Researcher: The surface this nanobody covers is mostly helical, with exposed methionine, leucine and valine side chains among polar neighbours. It belongs to HTH_17 from Tuwongella immobilis.

The target sequence is: MAKIAELKKPDEVPKLTLRCDELARAMGISVISVRRLVKNTDIPKVRLPGSRVIIFPLAEVQEWLSRQVTKGGEANG

The starting nanobody, numbered sequentially rather than by an antibody scheme, is: QVQLVESGGGLVQAGGSLRLSCAASGYTDDVLAYGWFRQAPGKEREGVAAMSTIGGYTLYADSVKGRFTISRDKGKNTVYLQMDSLKPEDTATYYCAALSFDDDSKPLQHWGQGTQVTVSS

Predicted complex (target, then binder):
């Protein structure tokens, strides 16, 4: 089923953002680990006005993860 | 930890195709992206393709866009690089890489041992 023609197209009503627990589930890591990523890296995130809630734009996180792999190849090992 | 084993390399005529496989084992559940790199003799290692494990976002080097496709079979913990329209300049050792983050959120990059691709003219 993996085909080039199935490259990610935005759905008409895309799931654009994830809460911390949703991102943790999607990534297969703990909520604590997501919070550490927020603290220690530049993972894409948005703080909602007037709230302590952080949300994660899914498409930007996906791109960020792929780019982190390429940074490792460019950095000294 | 994570172990990566590449296979599928070989000798192929220009214009031909090969499919590389990268079998991942060990603690693969926390791998967040996979990539393919290549290194030709006397050259620096360069990124070829990458994909996130969530959503499958893909990136390609300009030199391979439209010819190479990265994909993943989640059930088999295997990442593929389909290489079509191969050129002699694609000759290199190809390495699979996996990205995770340690407990301090520092990136950890895991590497396979590489597989040789040789494209003859």
């Amino acid at each position: 089923m993996a085909k080039i023609a199935e490259l990610k197209k935005p759905d008409e009503v895309p799931k654009l953002t994830l809460r911390c627990d949703e991102l943790a589930r999607a990534m297969g890591i703990s909520v604590i680990s997501v919070r550490r990523l927020v603290k220690n890296t530049d993972i894409p995130k948005v703080r909602l006005p007037g709230s302590r809630v952080i949300i994660f734009p899914l498409a930007e996180v996906q791109e960020w993860l792929s780019r982190q792999v390429t940074k490792g190849g460019e950095a000294n090992g | 930890q994570v172990q990566l084993v590449e296979s599928g390399g070989g000798l192929v005529q220009a214009g031909g195709s090969l499919r590389l496989s990268c079998a991942a084992s060990g603690y693969t559940d926390d791998v967040l992206a996979y990539g393919w790199f290549r290194q030709a003799p006397g050259k620096e290692r360069e990124g070829v393709a990458a994909m996130s494990t969530i959503g499958g976002y893909t990136l390609y080097a300009d030199s391979v866009k439209g010819r190479f496709t990265i994909s993943r079979d989640k059930g088999k913990n295997t990442v593929y690089l389909q290489m079509d329209s191969l050129k002699p300049e694609d000759t290199a050792t190809y390495y699979c890489a996996a990205l995770s983050f340690d407990d301090d959120s520092k990136p950890l990059q895991h590497w396979g041992q590489g597989t040789q691709v040789t494209v003859s003219s």

How do they meet?

Modeller: All structures and outcomes here are computed, not measured. The binder's CDR1 loop lies against target Met27, Leu65 and Val69, and CDR2 follows the target helix around Gln62 and Ser66. CDR3 reaches target Arg36, Leu37 and Val69, while framework residues extend the interface to target Gly73.

Researcher: What happens on changing the binder's leucine 59 to lysine and aspartate 104 to alanine?

Modeller: Predicted binding is weaker than at the start. In CDR2, Leu59 rests against target Ser66 and Arg67, and in CDR3 the backbone of Asp104 hydrogen-bonds to target Asn40. A lysine near that arginine could be repelled, but this design has no reliable pose to check.

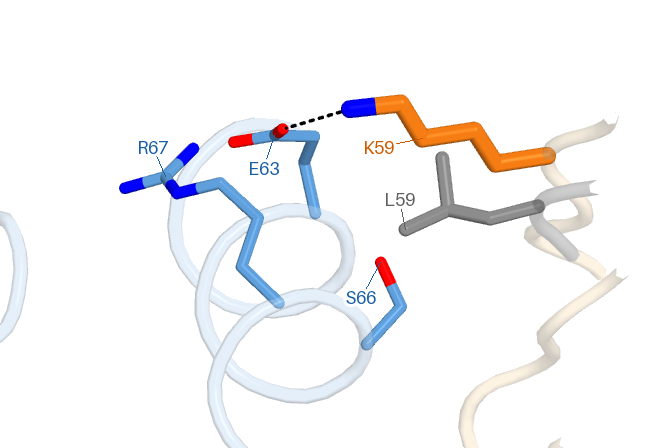
Leucine 59 to lysine, with the old side chain gray, the new one orange, and target Glu63, Ser66 and Arg67 blue. In every panel, a dashed line is a polar contact in that particular model; some don't hold up in repeat predictions, and the text doesn't count them.

Researcher: How about leucine 32 to phenylalanine with tyrosine 57 to leucine?

Modeller: That scores below the starting design, which remains the running best. Leu32 in CDR1 touches target Met27 and Leu65, while Tyr57 in CDR2 covers target Gln62 and Glu63. Crowding at the first site or lost coverage at the second could be responsible, though the new placement is uncertain.

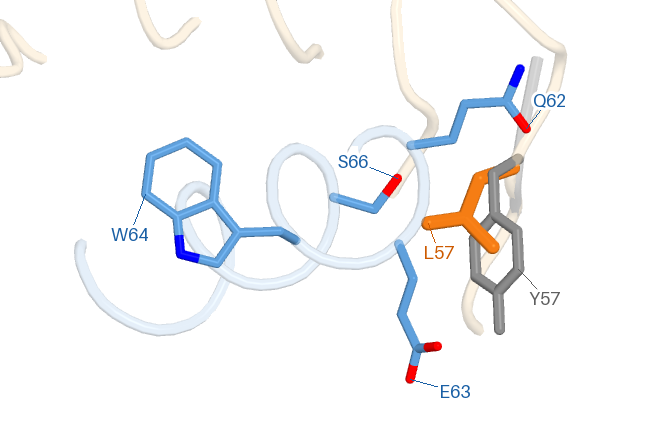
Tyrosine 57 to leucine, overlaid on the earlier pose beside target Gln62, Glu63 and Ser66.

Researcher: And threonine 53 to methionine with proline 107 to leucine?

Modeller: The modelled interaction gets stronger, and both changes carry forward. In CDR3, Pro107 has no consistent partner, whereas leucine reaches target Leu37, Thr41 and Trp64. Binder Tyr57 gains packing against target Ser66, though some CDR3 contacts go, including Phe101 against target Trp64. Binder position 53 makes no steady contact either way, so covering a largely nonpolar patch with leucine is the likelier explanation, although neither change is isolated.

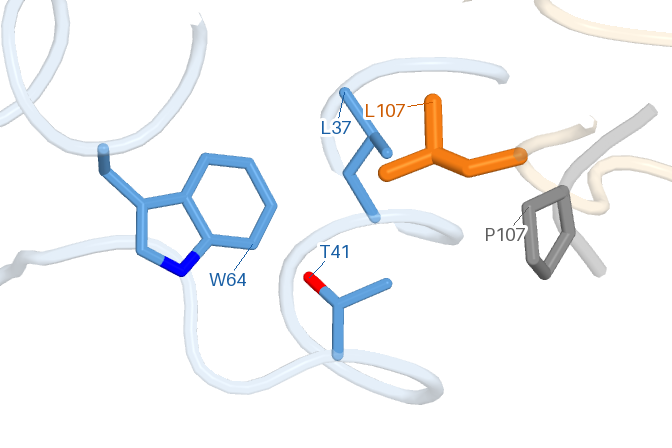
Proline 107 to leucine, with target Leu37, Thr41 and Trp64.

Researcher: From there, what about alanine 50 to glutamine, leucine 107 to isoleucine and glutamine 109 to serine?

Modeller: Predicted binding is much weaker. In the running best, binder Ala50 sits against target Ser66, Leu107 covers its patch, and Gln109 hydrogen-bonds to the target backbone at Val69 and Lys71. Glutamine may be too large, isoleucine the wrong shape, or serine too short. No dependable pose emerges to distinguish these.

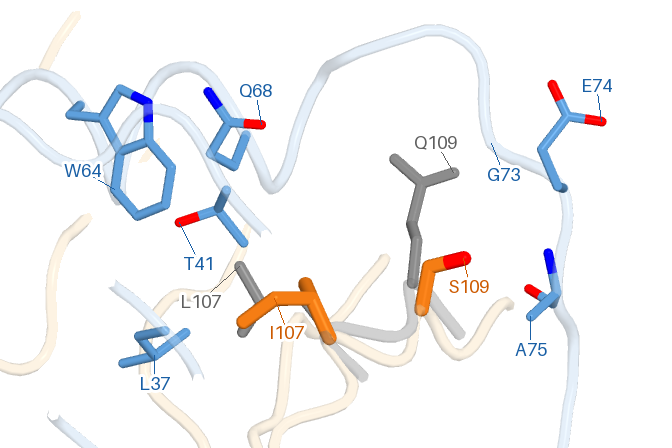
Glutamine 109 to serine and leucine 107 to isoleucine, overlaid on the earlier pose near target Leu37, Trp64 and Gln68.

Researcher: What comes of leucine 107 to histidine and leucine 108 to glycine?

Modeller: This pair is predicted to weaken binding. Binder His107 leaves the patch formed by target Leu37, Thr41 and Trp64 and only grazes target Glu74, suggesting that a polar ring suits the patch less well. Binder position 108 has no steady contact before or after, though glycine could loosen the loop. In the framework, Arg45 gains target Lys71 and Gly72, while Phe37 loses target Thr70.

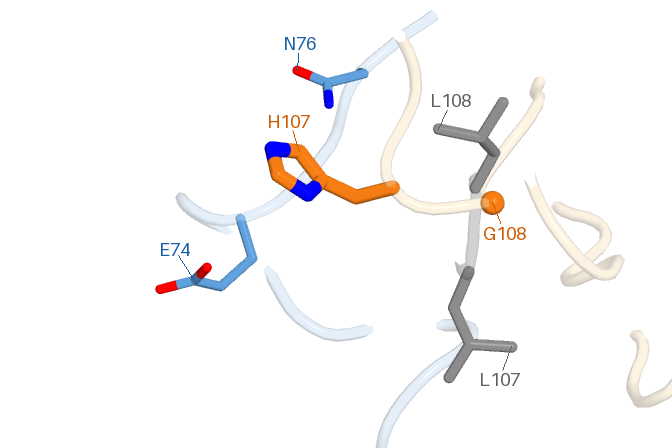
Leucine 107 to histidine and leucine 108 to glycine near target Glu74 and Asn76, with the old binder overlaid on the new pose.

Researcher: What about threonine 28 to isoleucine, serine 52 to histidine and isoleucine 54 to asparagine?

Modeller: This design scores above the running best and replaces it. In CDR2, His52 keeps serine's contacts with target Gln62 and Leu65, adds target Met27, and hydrogen-bonds to the target's Ser66 and Gln62 backbone. Binder Asn54 gives up isoleucine's reach to that helix, instead bonding to the backbone of target Ala26 and lying against Met27 and Gly28. The pose shifts, and binder Leu32 trades target Met27 for Ile29 and Leu37. Binder position 28 has no steady contact. Histidine's mix of packing and hydrogen bonding plausibly suits this partly polar site, but the credit belongs to the group.

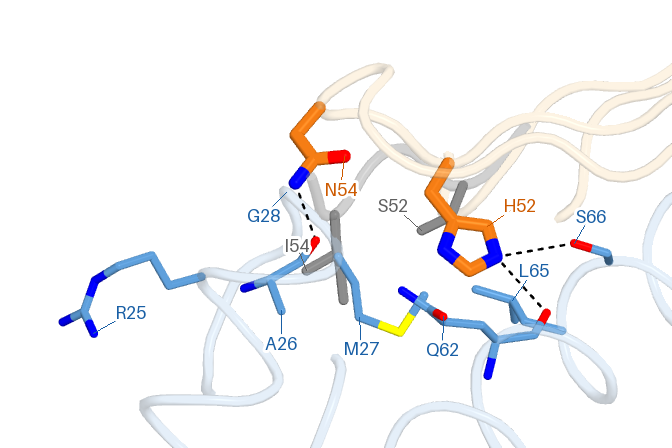
Isoleucine 54 to asparagine and serine 52 to histidine near target Ala26, Met27, Gln62 and Ser66, with the old binder overlaid on the new pose.

Researcher: How do alanine 33 to leucine, tyrosine 34 to isoleucine and tyrosine 57 to glutamine fare?

Modeller: The modelled interaction gets much weaker. Binder Ala33 already touches target Leu65 and Val69, so leucine may not fit. Binder Tyr34 only brushes target Val69, and binder Tyr57 leans on target Gln62. With no trustworthy structure for the new design, crowding remains a guess.

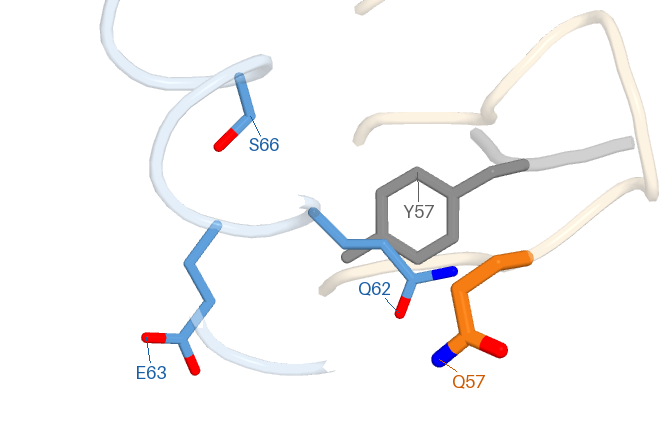
Tyrosine 57 to glutamine, with target Gln62, Glu63 and Ser66.

Researcher: And leucine 99 to glutamate with serine 105 to methionine, both in CDR3?

Modeller: They score far below the running best, and the binder cannot be placed reliably. Its Leu99 normally meets target Leu65, Gln68 and Val69, a largely nonpolar setting where burying a charge would probably be costly. Methionine also lacks the hydroxyl with which binder Ser105 bonds to target Arg36.

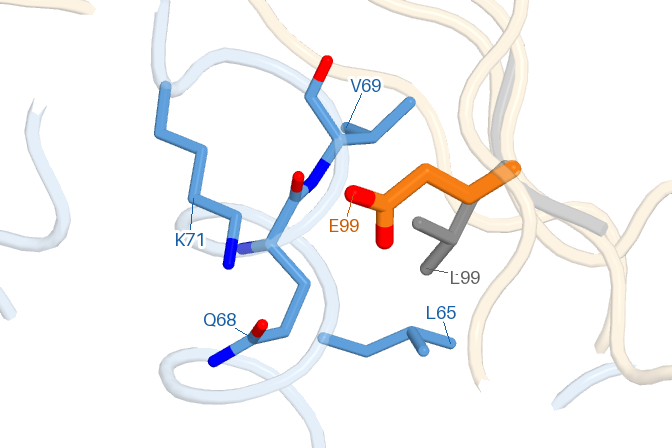
Leucine 99 to glutamate, overlaid on the earlier pose beside target Leu65, Gln68 and Val69.

Researcher: What about leucine 99 to phenylalanine with phenylalanine 101 to leucine?

Modeller: Predicted binding is much weaker, with no convincing pose. The swap puts a larger side chain beside target Val69 and removes the binder ring that lies across target Ser33, Arg36 and Leu37. Both positions stay hydrophobic, which suggests that shape matters at one or both.

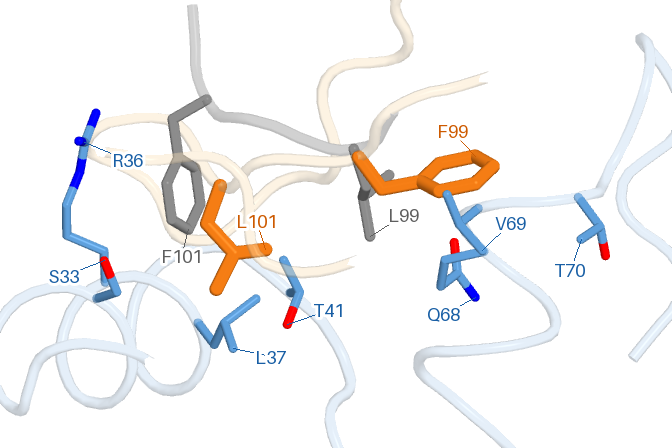
Leucine 99 to phenylalanine and phenylalanine 101 to leucine, overlaid on the earlier pose near target Arg36, Leu37, Gln68 and Val69.

Researcher: What follows from aspartate 29 to glycine and glutamine 109 to methionine?

Modeller: Together they are predicted to strengthen binding, giving a new running best. Binder Met109 rests on target Gly72 in place of glutamine's hydrogen bonds to the target backbone. Position 29 in CDR1 has no steady contact, but the pose shifts and its neighbour Asp30 now touches target Ile29 and hydrogen-bonds to target Ser30. Some packing goes, including binder Ala33 against target Leu65. Glycine's flexibility may help CDR1 settle on the target loop, though its effect cannot be separated from methionine's.

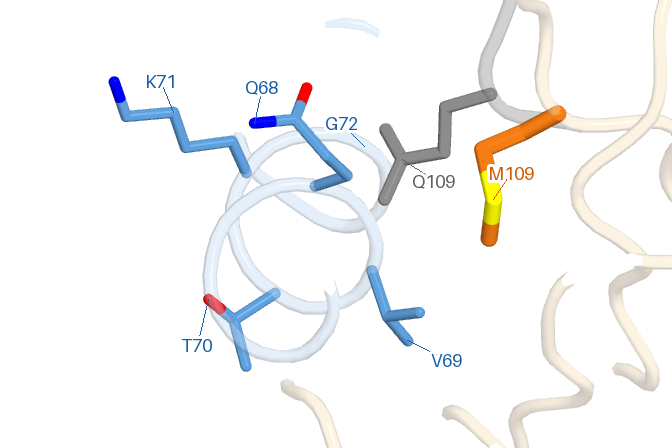
Glutamine 109 to methionine, with target Val69, Lys71 and Gly72.

Researcher: And tyrosine 34 to tryptophan with aspartate 104 to asparagine?

Modeller: Predicted binding is about the same, so neither is kept. Binder Tyr34 only skims target Val69, and tryptophan finds no lasting partner. Nor does either residue at binder position 104, so both sites appear peripheral in this pose.

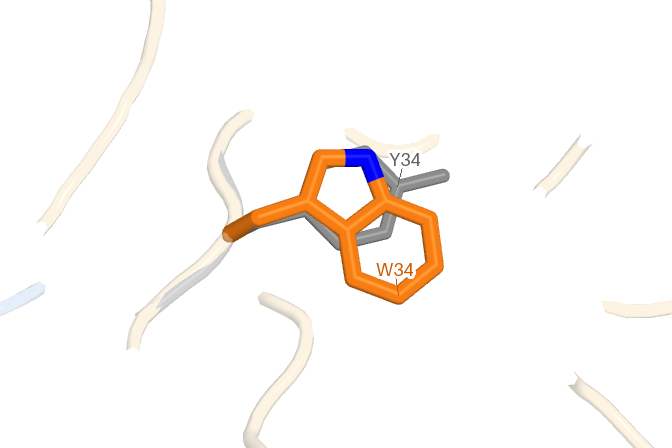
Tyrosine 34 to tryptophan, with no target residue close enough to draw.

Researcher: How about phenylalanine 101 to asparagine and aspartate 102 to asparagine?

Modeller: The modelled interaction gets far weaker, and the pose becomes uncertain. Binder Phe101 covers target Arg36 and Leu37, which a small polar side chain would probably do poorly. Binder Asp102 bonds to that arginine through its backbone, and removing a nearby negative charge may also matter.

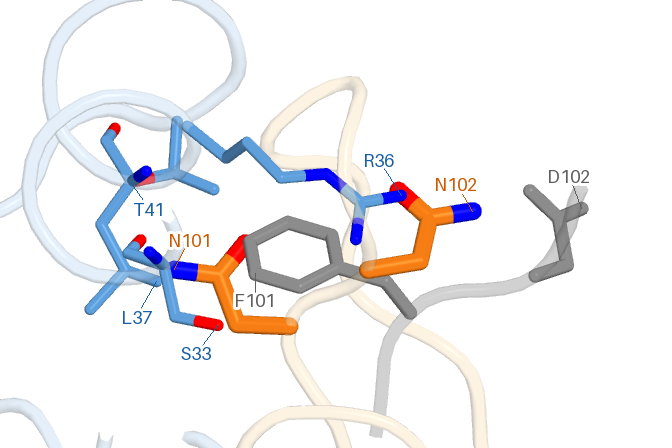
Phenylalanine 101 to asparagine and aspartate 102 to asparagine, overlaid on the earlier pose near target Ser33, Arg36 and Leu37.

Researcher: What do tyrosine 57 to proline and methionine 109 to valine do?

Modeller: That design scores far below the running best. Yet binder Pro57 still touches target Gln62, and binder Val109 still touches target Gly72. Elsewhere, binder Leu32 loses target Leu65 and binder Ala50 loses target Val69, while binder Met53 gains target Leu58 and Val61. Proline might strain CDR2, but the contacts do not readily explain so large a drop.

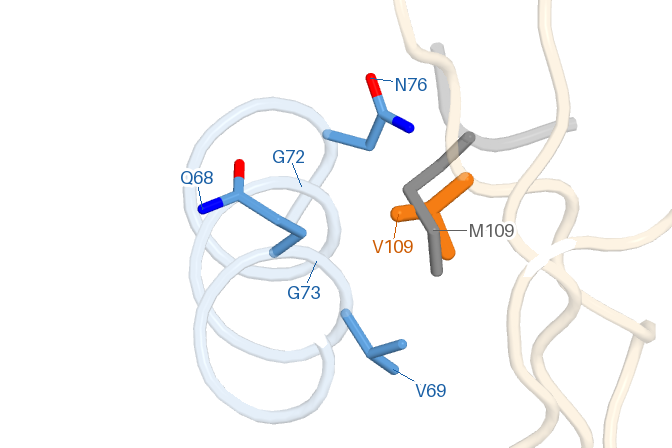
Methionine 109 to valine, with target Gln68, Val69, Gly72 and Gly73.

Researcher: And alanine 33 to leucine with asparagine 54 to histidine?

Modeller: These are predicted to weaken binding greatly, leaving no reliable pose. Both enlarge binder side chains already against the target: Ala33 at target Val69, and Asn54 at target Met27 and Gly28. Leucine at 33 again accompanies a large loss, which fits a lack of room without proving it.

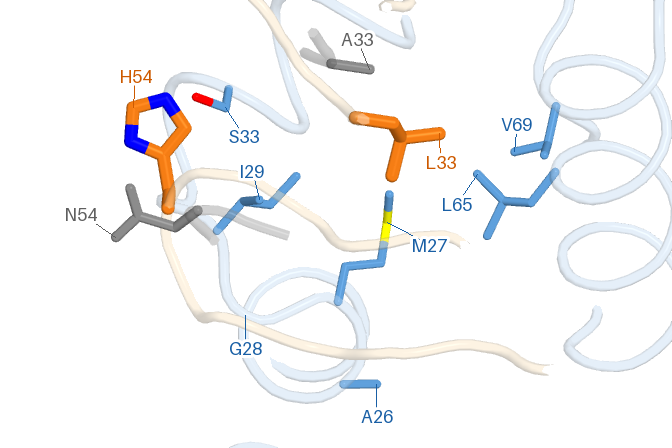
Asparagine 54 to histidine and alanine 33 to leucine, with target Met27, Gly28, Leu65 and Val69.

Researcher: What about leucine 59 to glutamine and serine 105 to phenylalanine?

Modeller: Predicted binding is weaker. Binder Gln59 replaces packing against target Ser66 with a hydrogen bond, while binder Phe105 exchanges a hydrogen bond to target Arg36 for packing against it and Asn40. Binder Leu107 regains target Trp64, but binder Asp30 loses its bonds to target Ser30. The new contacts apparently do not repay the losses.

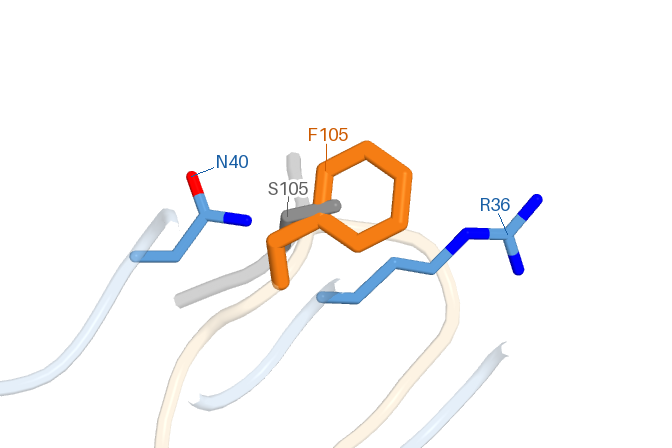
Serine 105 to phenylalanine, with target Arg36 and Asn40.

Researcher: How do histidine 52 to phenylalanine and asparagine 54 to tyrosine fare?

Modeller: The modelled interaction gets much weaker. Binder Phe52 lies against target Leu65 and Ser66 but cannot make histidine's hydrogen bonds to Gln62 and Ser66. Binder Tyr54 keeps target Gly28 and loses Met27, and the backbone bond from binder Asp102 to target Arg36 also goes. A ring alone may be insufficient at 52, or bulk unwelcome at 54.

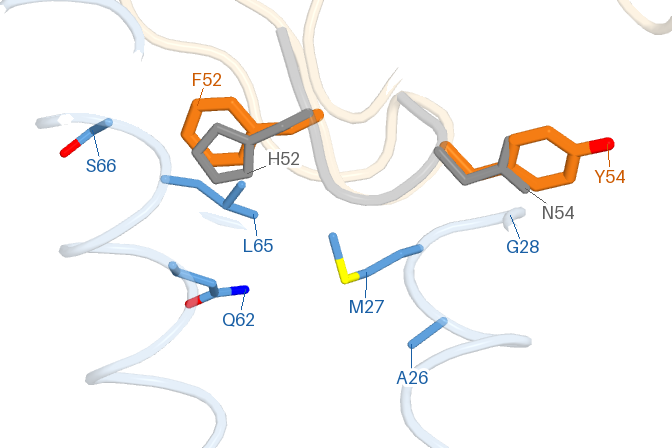
Histidine 52 to phenylalanine and asparagine 54 to tyrosine, with target Met27, Gly28, Gln62 and Ser66.

Researcher: And methionine 53 to threonine with serine 105 to methionine?

Modeller: This scores below the running best. Although binder Met53 arrives without a steady contact, in the current pose it nestles among target Ala26, Met27, Gln62 and Leu65. The shorter threonine hardly reaches target Met27 and Gly28. Binder Met105 touches target Arg36 without serine's hydrogen bond, and binder His52 loses its bond to target Gln62. Lost packing and lost bonding could both contribute.

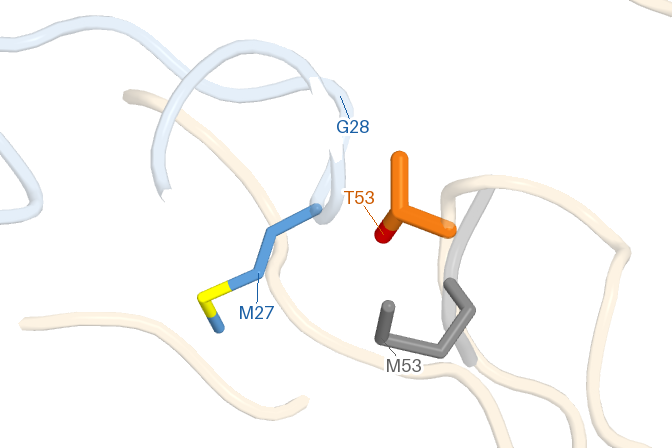
Methionine 53 to threonine near target Met27 and Gly28, with the old binder overlaid on the new pose.

Researcher: What comes of tyrosine 34 to isoleucine and phenylalanine 101 to valine?

Modeller: Predicted binding is far weaker, with no credible placement. Valine probably cannot span target Arg36 and Leu37 as binder Phe101 does. Binder Tyr34 has little target contact, but its ring could support the nanobody's own structure, which would fit the tolerance of tryptophan there.

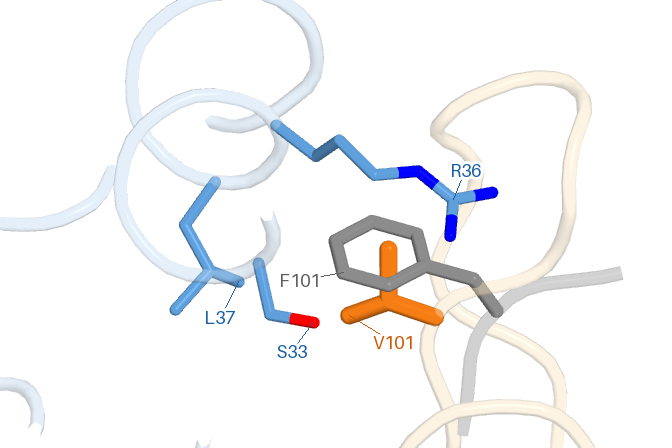
Phenylalanine 101 to valine, overlaid on the earlier pose beside target Ser33, Arg36 and Leu37.

Researcher: What about leucine 99 to proline with aspartate 102 to glutamate?

Modeller: The pair is predicted to weaken binding sharply, and no dependable pose results. Binder Leu99 now only brushes target Gln68 and Val69, so lost packing explains little. Proline may distort CDR3, or glutamate may disturb the backbone bond from binder position 102 to target Arg36.

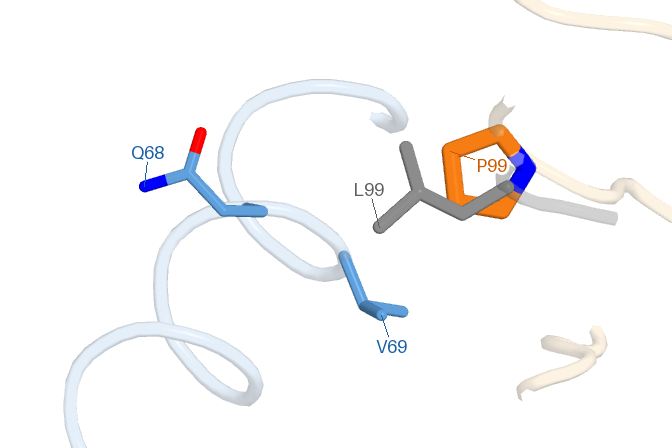
Leucine 99 to proline, overlaid on the earlier pose beside target Gln68 and Val69.

Researcher: Which design is best overall?

Modeller: It combines threonine 28 to isoleucine, aspartate 29 to glycine, serine 52 to histidine, threonine 53 to methionine, isoleucine 54 to asparagine, proline 107 to leucine and glutamine 109 to methionine. Its predicted binding is much stronger than the starting design's, and its interface is modelled with confidence.

Its sequence is: QVQLVESGGGLVQAGGSLRLSCAASGYIGDVLAYGWFRQAPGKEREGVAAMHMNGGYTLYADSVKGRFTISRDKGKNTVYLQMDSLKPEDTATYYCAALSFDDDSKLLMHWGQGTQVTVSS

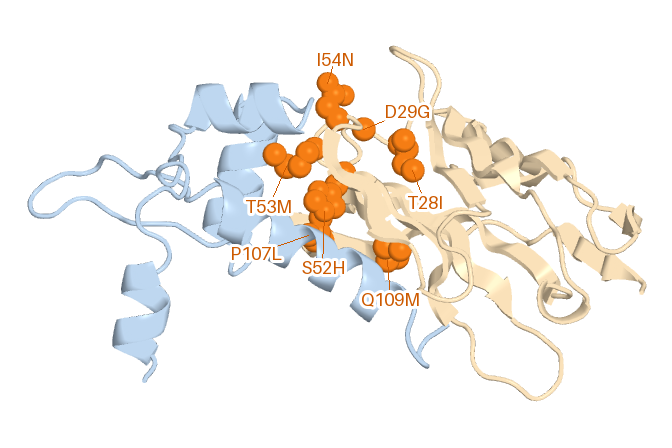
The whole final complex, with the target pale blue, the binder pale orange and side chains that differ from the start as orange spheres.

Researcher: So what does this target want from a binder?

Modeller: The predictions favor well-fitted hydrophobic side chains over target Met27, Leu37 and Leu65, supplied by binder Leu32, Met53, Phe101 and Leu107. Around them they favor hydrogen-bonding partners: binder His52 for target Gln62 and Ser66, binder Asp30 for target Ser30 and Ser33, and binder Ser105 and the Asp102 backbone for target Arg36. The binder's small Ala33 and Ala50 face target Val69, while its Met109 and Trp111 cover target Gly72.

On the binder, the predictions argue against enlarging 33 or 50, placing rings at 54, removing the ring at 101, replacing Leu99 or Leu107, introducing proline at 57, and trading the hydrogen bonds at 52 or 105 for nonpolar bulk. Because the changes come in groups, each of these preferences is an inference.